The site on magnesium-dependent phosphatase-1 from Plasmodiophoridae poses a problem of mixed chemistry. Acidic and basic side chains lie close together, alongside aromatic rings and small nonpolar surfaces, so a binder group that attracts one neighbour may repel the next.

Target sequence: MMSGQRLIAFDLDGTIWSPEMYELWGGGGPPFRPHATTGDVVDQQGTRVRMLGDTRSILARVHETNDPSVVLAISSRTDEPDWAQICLNTMEVRPGIALKRLFTYECISKSAKTEHFRELNRKTGIPFSNMVFFDNEPGNIRLVSQLGVHCILTPDGVKHSHWQQAMSRLQNP

Starting minibinder, 74 residues: QVFDIDQVDVDLTAEQIEALEELSLDEFDAFLASVSGQDAGLDASDYTPEQLIAARKRQQHKFLIRARKRLAAR

In silico complex, binder last:
């Protein structure tokens, strides 16, 4: 039984990174290449897709702590799933540590975000009340919170304060 | 069922897209409602007034850029 596990899910576009994948239409997009000085990525036109807020340092610490009771997931309705996958595999939270390595589960599709969370619940057995979701869009926050997931609005990326809020909610059942 | 802009795919001409770009936010929401059969409005309780305007502009922008991409693919 996965009793005591906590799931923390992240939106991608506008939450983990900016710009959104669709904003790269019109000659951008792949190939993406590493941005050596930051660990971000750069698309074909030279537009940097950059990690927002404190997300890089938060996820680096999650990687270093390696707490088996914490499971990371993605819930994204991005317009370019394949581009998002490239960005996940190329962006780094530390040199040599791709962003994708931190996420055990990925729901990247145009399904409703509530369907993403039902799938996460089914795959993991983790109750909605033991889940947190970060998203920059209030509509997603409202819809997913109806399932009992602890949703936190992150209009400018995930900050240390949002992470502390998430951990606090999951420690006080 | 909640309104989902991502499920509103309409084949438009370049002229129709240009006409839609001229609409006010209220007129654009009315257009979305007419083609989707649903109330297209964002829930005002989720936003400050400034955030709501920005969110409505983002929704309009996403729709129009997708419409242009669909047009270019034809």
């Amino acid at each position: 039984m996965m009793s005591g596990q906590r799931l923390i899910a992240f939106d991608l576009d506008g939450t983990i990174w900016s710009p959104e994948m669709y904003e790269l239409w019109g000659g951008g997009g792949p190939p993406f290449r590493p941005h050596a000085t930051t660990g971000d990525v750069v698309d074909q036109q030279g537009t940097r897709v950059r990690m927002l807020g404190d997300t890089r340092s938060i996820l680096a610490r999650v990687h270093e702590t390696n707490d088996p009771s914490v499971v990371l997931a993605i819930s994204s309705r991005t317009d370019e799933p394949d581009w998002a996958q490239i960005c996940l595999n190329t962006m780094e939270v530390r040199p040599g540590i791709a962003l994708k390595r931190l996420f055990t589960y990925e729901c990247i599709s145009k399904s409703a975000k509530t369907e993403h969370f039902r799938e996460l619940n089914r795959k993991t057995g983790i109750p909605f009340s033991n889940m947190v979701f970060f998203d920059n869009e209030p509509g997603n926050i409202r819809l997913v919170s109806q399932l009992g997931v602890h949703c936190i609005l992150t209009p400018d990326g995930v900050k240390h304060s949002h992470w502390q809020q998430a951990m606090s909610r999951l420690q006080n059942p | 069922q909640v309104f989902d802009i991502d499920q509103v795919d309409v084949d438009l001409t370049a002229e129709q897209i240009e006409a839609l770009e001229e609409l006010s936010l209220d007129e654009f929401d009315a257009f979305l409602a007419s083609v989707s059969g649903q109330d297209a409005g964002l829930d005002a309780s989720d936003y400050t007034p400034e955030q709501l305007i920005a969110a409505r502009k983002r929704q309009q922008h996403k729709f129009l850029i997708r419409a242009r991409k669909r047009l270019a693919a034809r």

All structures and binding effects here are computed, not measured. Each trial modifies the current lead, initially the starting design.

## Trial 1: positions 61, 62 and 66

With H61→L/K62→M/R66→D, the binder is expected to bind far less tightly. In the lead's helix 3, H61 and K62 rest against target Y22 and R66 against target W25, while K62 and R66 form salt bridges with target E20 and D79, respectively. The variant cannot be placed reliably. Removing positive charges and adding an acid near D79 is a plausible cause, though the substitutions cannot be judged separately.

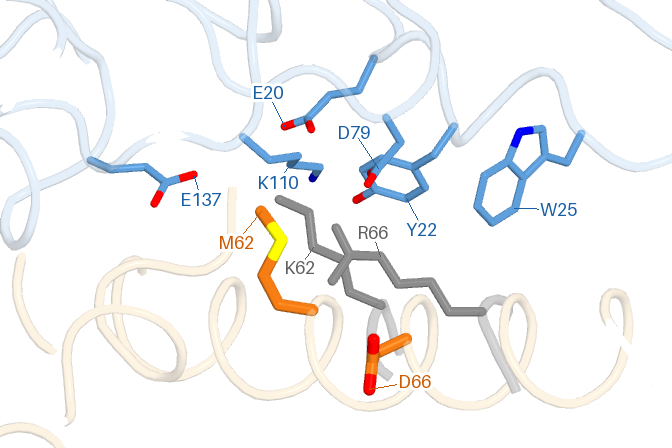
K62→M/R66→D near target E20, Y22, W25 and D79, with old side chains gray, new ones orange and target residues blue. The close-ups each come from a single predicted structure, whose polar contacts are dashed; only those that persist from model to model count as bonds in the text.

## Trial 2: position 46

The predicted verdict on D46→W is roughly unchanged binding. The loop aspartate touches target P138 and pairs with target R142. Tryptophan gives up the salt bridge and lies against target P138, I141 and L153, so added nonpolar contact may offset the lost charge pair. The substitution is not kept.

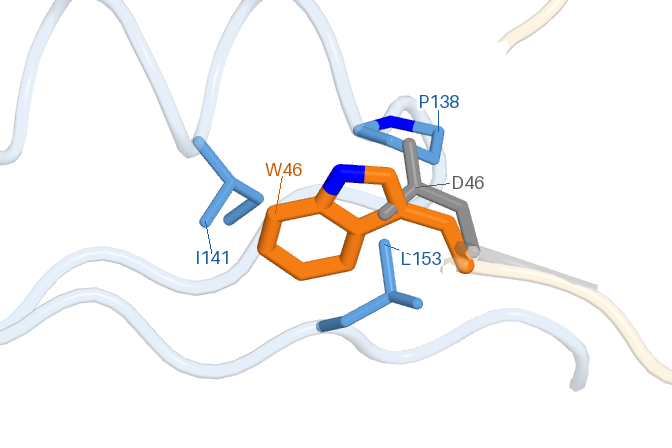
D46→W near target P138, I141 and L153, with the old binder laid onto the new pose.

## Trial 3: positions 21 and 62

With E21→A/K62→R in place, the target is predicted to be engaged less well than by the current lead. Binder E21, in helix 1, has no stable target contact, whereas K62 meets target E20 and Y22. No dependable pose emerges. Arginine keeps the charge but may fit less well, and an effect of the alanine cannot be excluded.

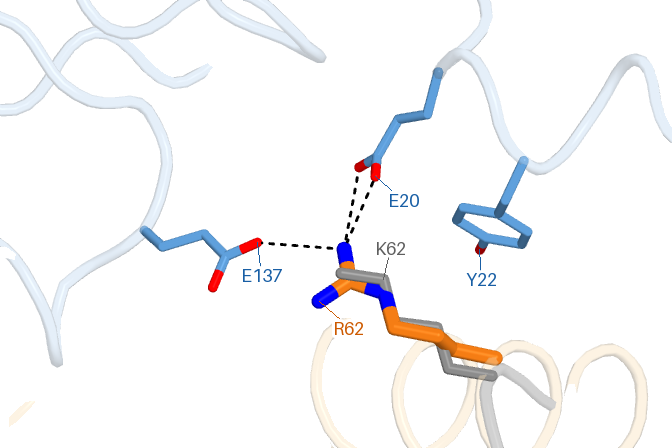
K62→R near target E20, Y22 and E137.

## Trial 4: positions 4 and 6

For D4→K/D6→Y, the prediction is that binding worsens. Both loop aspartates pair with target R77, and D6 also with target K110. The variant's placement is uncertain, but replacing these acids with a cation and a neutral ring probably spoils the match to this basic patch.

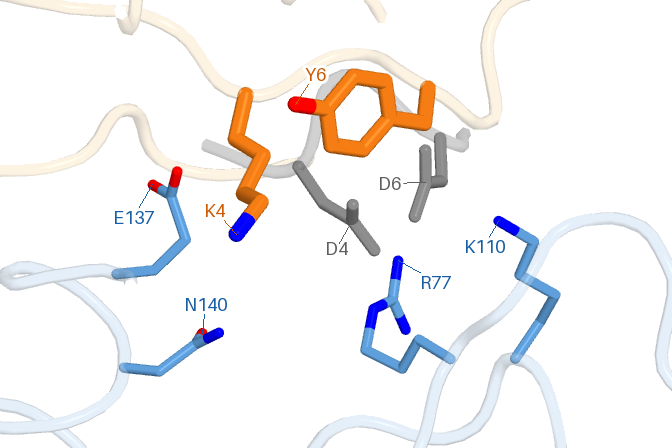
D4→K/D6→Y near target R77, K110, E137 and N140.

## Trial 5: positions 6, 43 and 61

With D6→R/D43→E/H61→F, the binder is expected to bind much less tightly. In the lead, D6 pairs with target R77 and K110, loop residue D43 pairs with target R142, and H61 touches target Y22. The new contacts are unresolved. Repulsion between the arginine and the basic patch is a likely contributor.

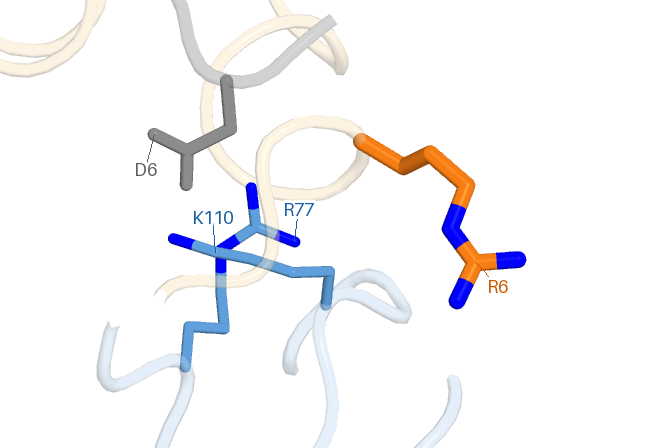
D6→R near target R77 and K110, with the variant laid onto the earlier design's pose.

## Trial 6: positions 47, 62 and 69

The computed verdict on Y47→R/K62→N/K69→R is greatly reduced binding. The lead's loop residue Y47 leans on target P138, K62 pairs with target E20, and K69 in helix 3 meets target W25 and E80. The variant has no convincing pose. Losing both the ring against proline and the charge at 62 may explain the drop.

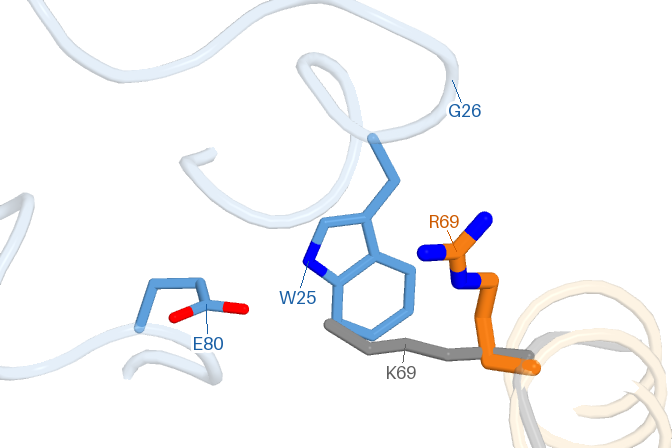
K69→R near target W25, G26 and E80, with the variant laid onto the earlier design's pose.

## Trial 7: positions 4, 62 and 69

With D4→E/K62→R/K69→Q in place, modelled engagement of the target is worse than with the current lead. The original residues form salt bridges with target R77, E20 and E80, respectively, and their replacements cannot be located with confidence. Altered geometry at 4 and 62 or lost charge at 69 could be responsible.

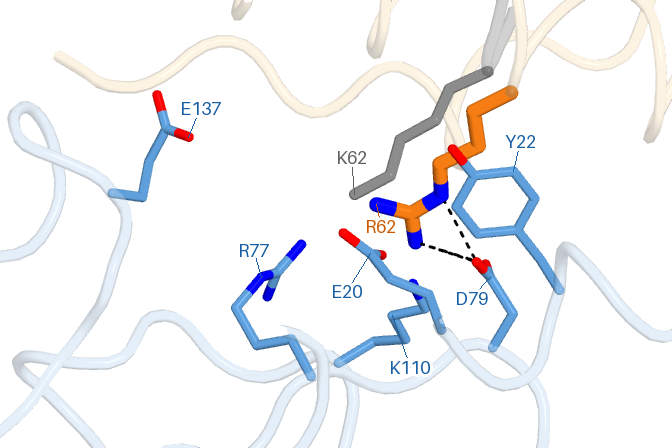
K62→R with target residues including E20, Y22 and E137.

## Trial 8: position 46

For D46→E, the computed consequence is weaker binding. Glutamate retains the charge that pairs with target R142, yet the complex is no longer well defined. Since tryptophan is tolerated here, size alone is an unlikely cause. A longer, more flexible acid may disturb the fit by target P138 and R142 without a ring's compensating surface.

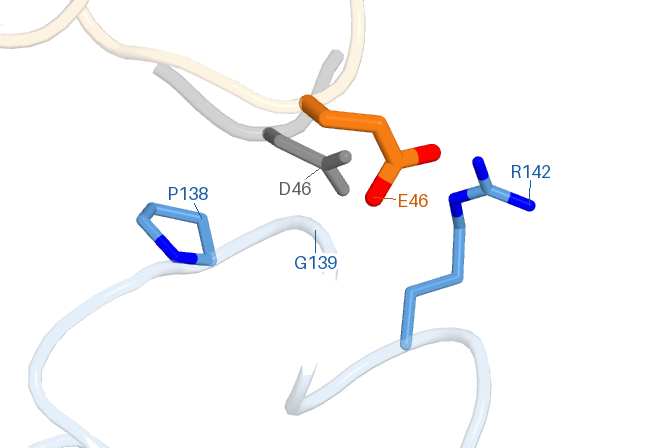
D46→E near target P138, G139 and R142.

## Trial 9: positions 6, 43 and 46

With D6→S/D43→E/D46→N, the binder is expected to bind less tightly. The substitutions neutralize the acid facing target R77 and K110, and lengthen or neutralize those facing target R142. Weaker charge pairing is a reasonable inference, although no reliable pose supports it. The starting design remains the lead.

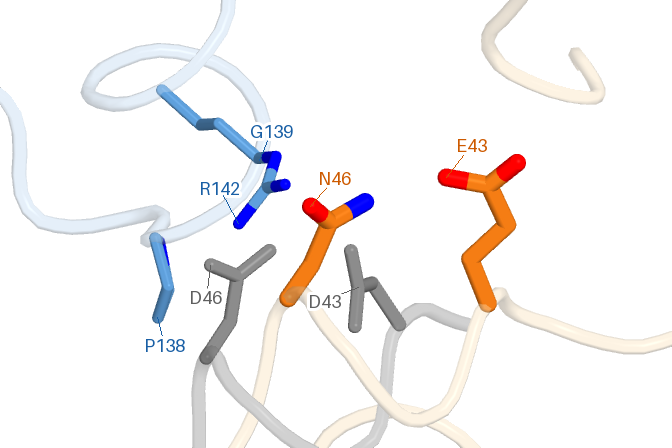
D43→E/D46→N near target P138, G139 and R142.

## Trial 10: position 65

The predicted verdict on I65→M is improved binding. Both side chains sit against target Y22 and W25 from helix 3, but unbranched, flexible methionine may follow the rings more closely, and its sulfur suits aromatic neighbours. The gain comes despite the loss of binder K69's salt bridge to target E80. This variant becomes the current lead.

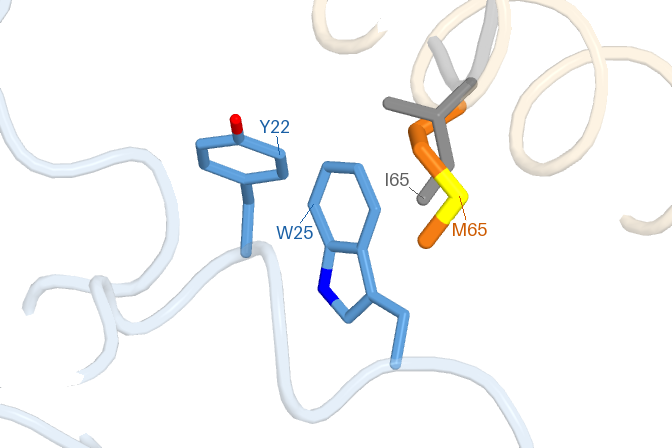
I65→M near target Y22 and W25.

## Trial 11: position 6

With D6→E in place, the target is predicted to be engaged less well than by the current lead. Glutamate preserves the salt bridges to target R77 and K110, but loses aspartate's close packing against them and brings its charge near target D79. The shorter acid seems to fit better, and it stays.

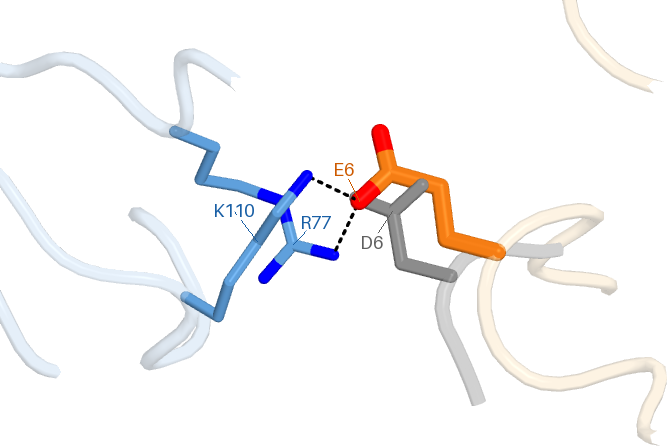
D6→E near target R77 and K110.

## Trial 12: positions 6, 47 and 65

For D6→N/Y47→Q/M65→Q, the prediction is that binding worsens sharply. Neutral amides replace the acid at target R77 and K110, the ring on target P138, and the methionine on target Y22 and W25. The variant's position is unclear, but charge pairing and nonpolar packing probably both suffer.

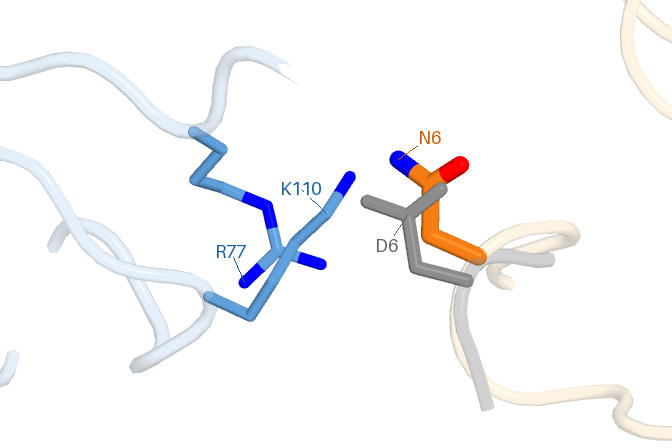
D6→N near target R77 and K110, with the variant laid onto the earlier design's pose.

## Trial 13: positions 35 and 46

With V35→I/D46→W, the binder is expected to bind more tightly. Position 35, in helix 2, has no lasting target contact before or after. Tryptophan lies against target G139 and R142, replacing aspartate's contact with P138 and salt bridge to R142, and binder D43 also loses its bridge to R142.

D46→W alone makes little difference in trial 2, so the gain may depend on I35, on the M65 background or on the ring's different placement. Both substitutions are carried forward.

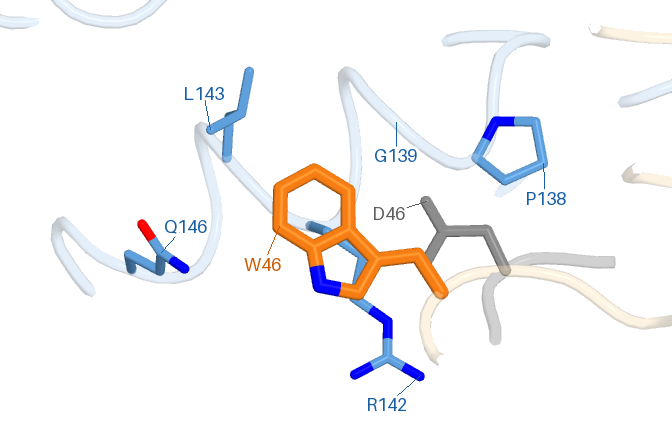
D46→W near target P138, G139, R142, L143 and Q146.

## Trial 14: position 24

The computed verdict on S24→D is essentially unchanged binding. Neither residue at this binder loop position contacts the target persistently, so the added charge apparently finds no partner. The lead keeps serine.

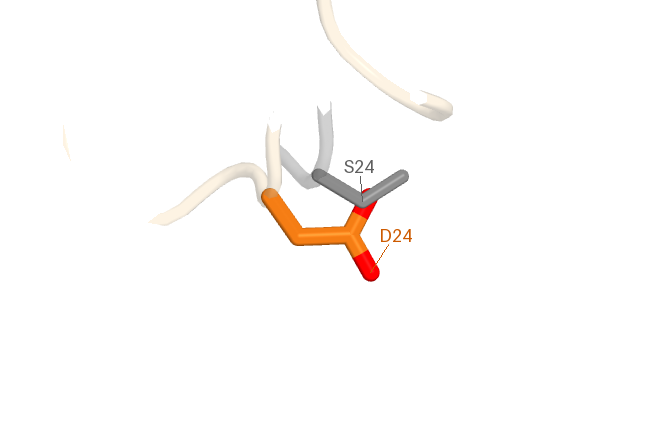
S24→D, with no target residue close enough to be drawn.

## Trial 15: positions 7 and 33

With Q7→K/A33→E in place, modelled engagement falls below that of the current lead. Loop residue Q7 grazes target R77 and K110, while lysine only brushes R77. Position 33, in helix 2, has no stable target contact either way. A cation beside the basic patch may be unfavorable, and the variant is dropped even though binder W46 gains contact with target P138.

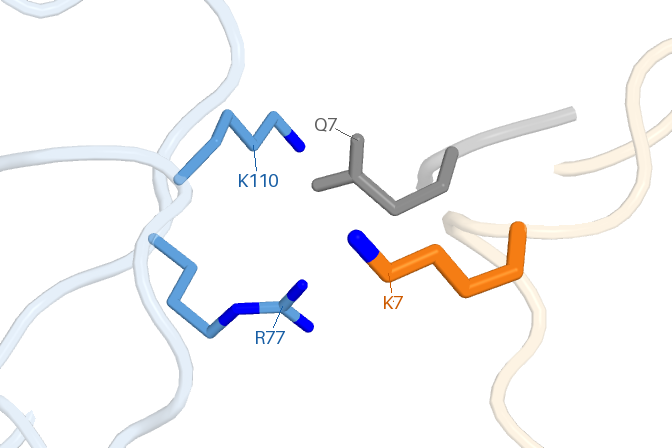
Q7→K near target R77 and K110.

## Trial 16: positions 20, 36 and 43

For L20→A/S36→T/D43→P, the prediction is that binding improves greatly. These binder positions, in helix 1, helix 2 and a loop, lack consistent target contacts before and after. Elsewhere, binder Q7 gains a hydrogen bond to the backbone of target K110. The contacts do not readily explain so large a gain, which may reflect altered internal packing or a stiffer loop. All three substitutions enter the lead.

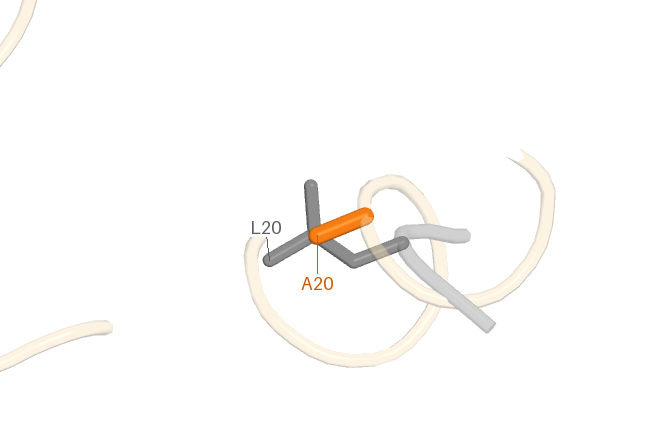
L20→A, with no target residue close enough to be drawn.

## Trial 17: position 7

With Q7→D, the binder is expected to bind far less tightly. Glutamine's hydrogen bond to the backbone of target K110 disappears, and aspartate holds no contact in its place. Since lysine also appears in a poorer variant, the amide's reach and hydrogen bonding probably matter more here than charge. Q7 stays.

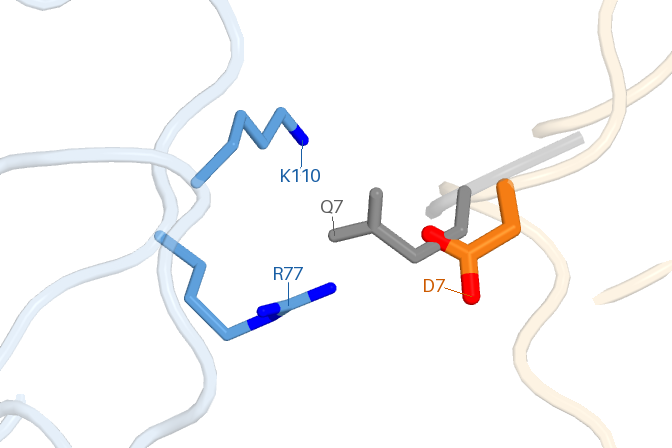
Q7→D near target R77 and K110.

## The final design and what the target wants

The best design carries L20→A/V35→I/S36→T/D43→P/D46→W/I65→M. It is predicted to bind far better than the start, with a confidently modelled interface.

Final sequence: QVFDIDQVDVDLTAEQIEAAEELSLDEFDAFLASITGQDAGLPASWYTPEQLIAARKRQQHKFLMRARKRLAAR

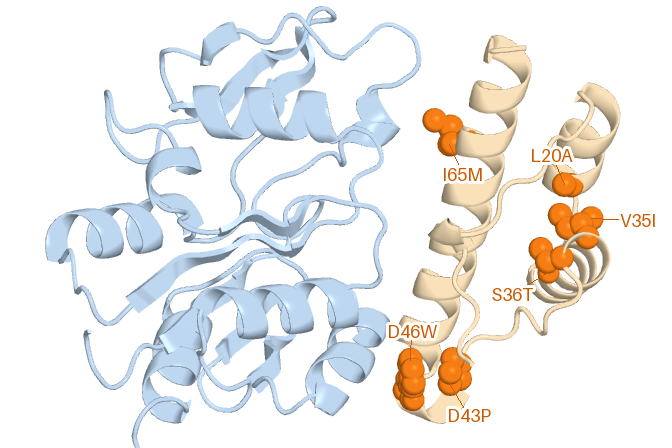
The final complex, with the target pale blue, the binder pale orange and side chains that differ from the start as orange spheres.

At target R77 and K110, the predictions favor acids at binder positions 4 and 6, with aspartate preferred to glutamate at 6, and a glutamine at 7 to reach the K110 backbone. Around target P138, G139, R142 and L143, they favor packing by binder Y47 and, in the final background, W46. Salt bridges to R142 appear dispensable.

Along helix 3, they favor methionine at 65 against target Y22 and W25, flanked by binder H61, K62, R66 and K69. Basic side chains meet the target's acids, R58 and K62 pairing with E20 and E137, and R66 with D79. Positions without direct contact can also matter, as 20, 36 and 43 do together.

The predictions argue against lengthening the acid at 6 or 46 and against aspartate at 7. On the less direct evidence of combined substitutions, they also disfavor cations facing the basic patch, an acid at 66, replacing K62, and flexible polar side chains at 47 or 65.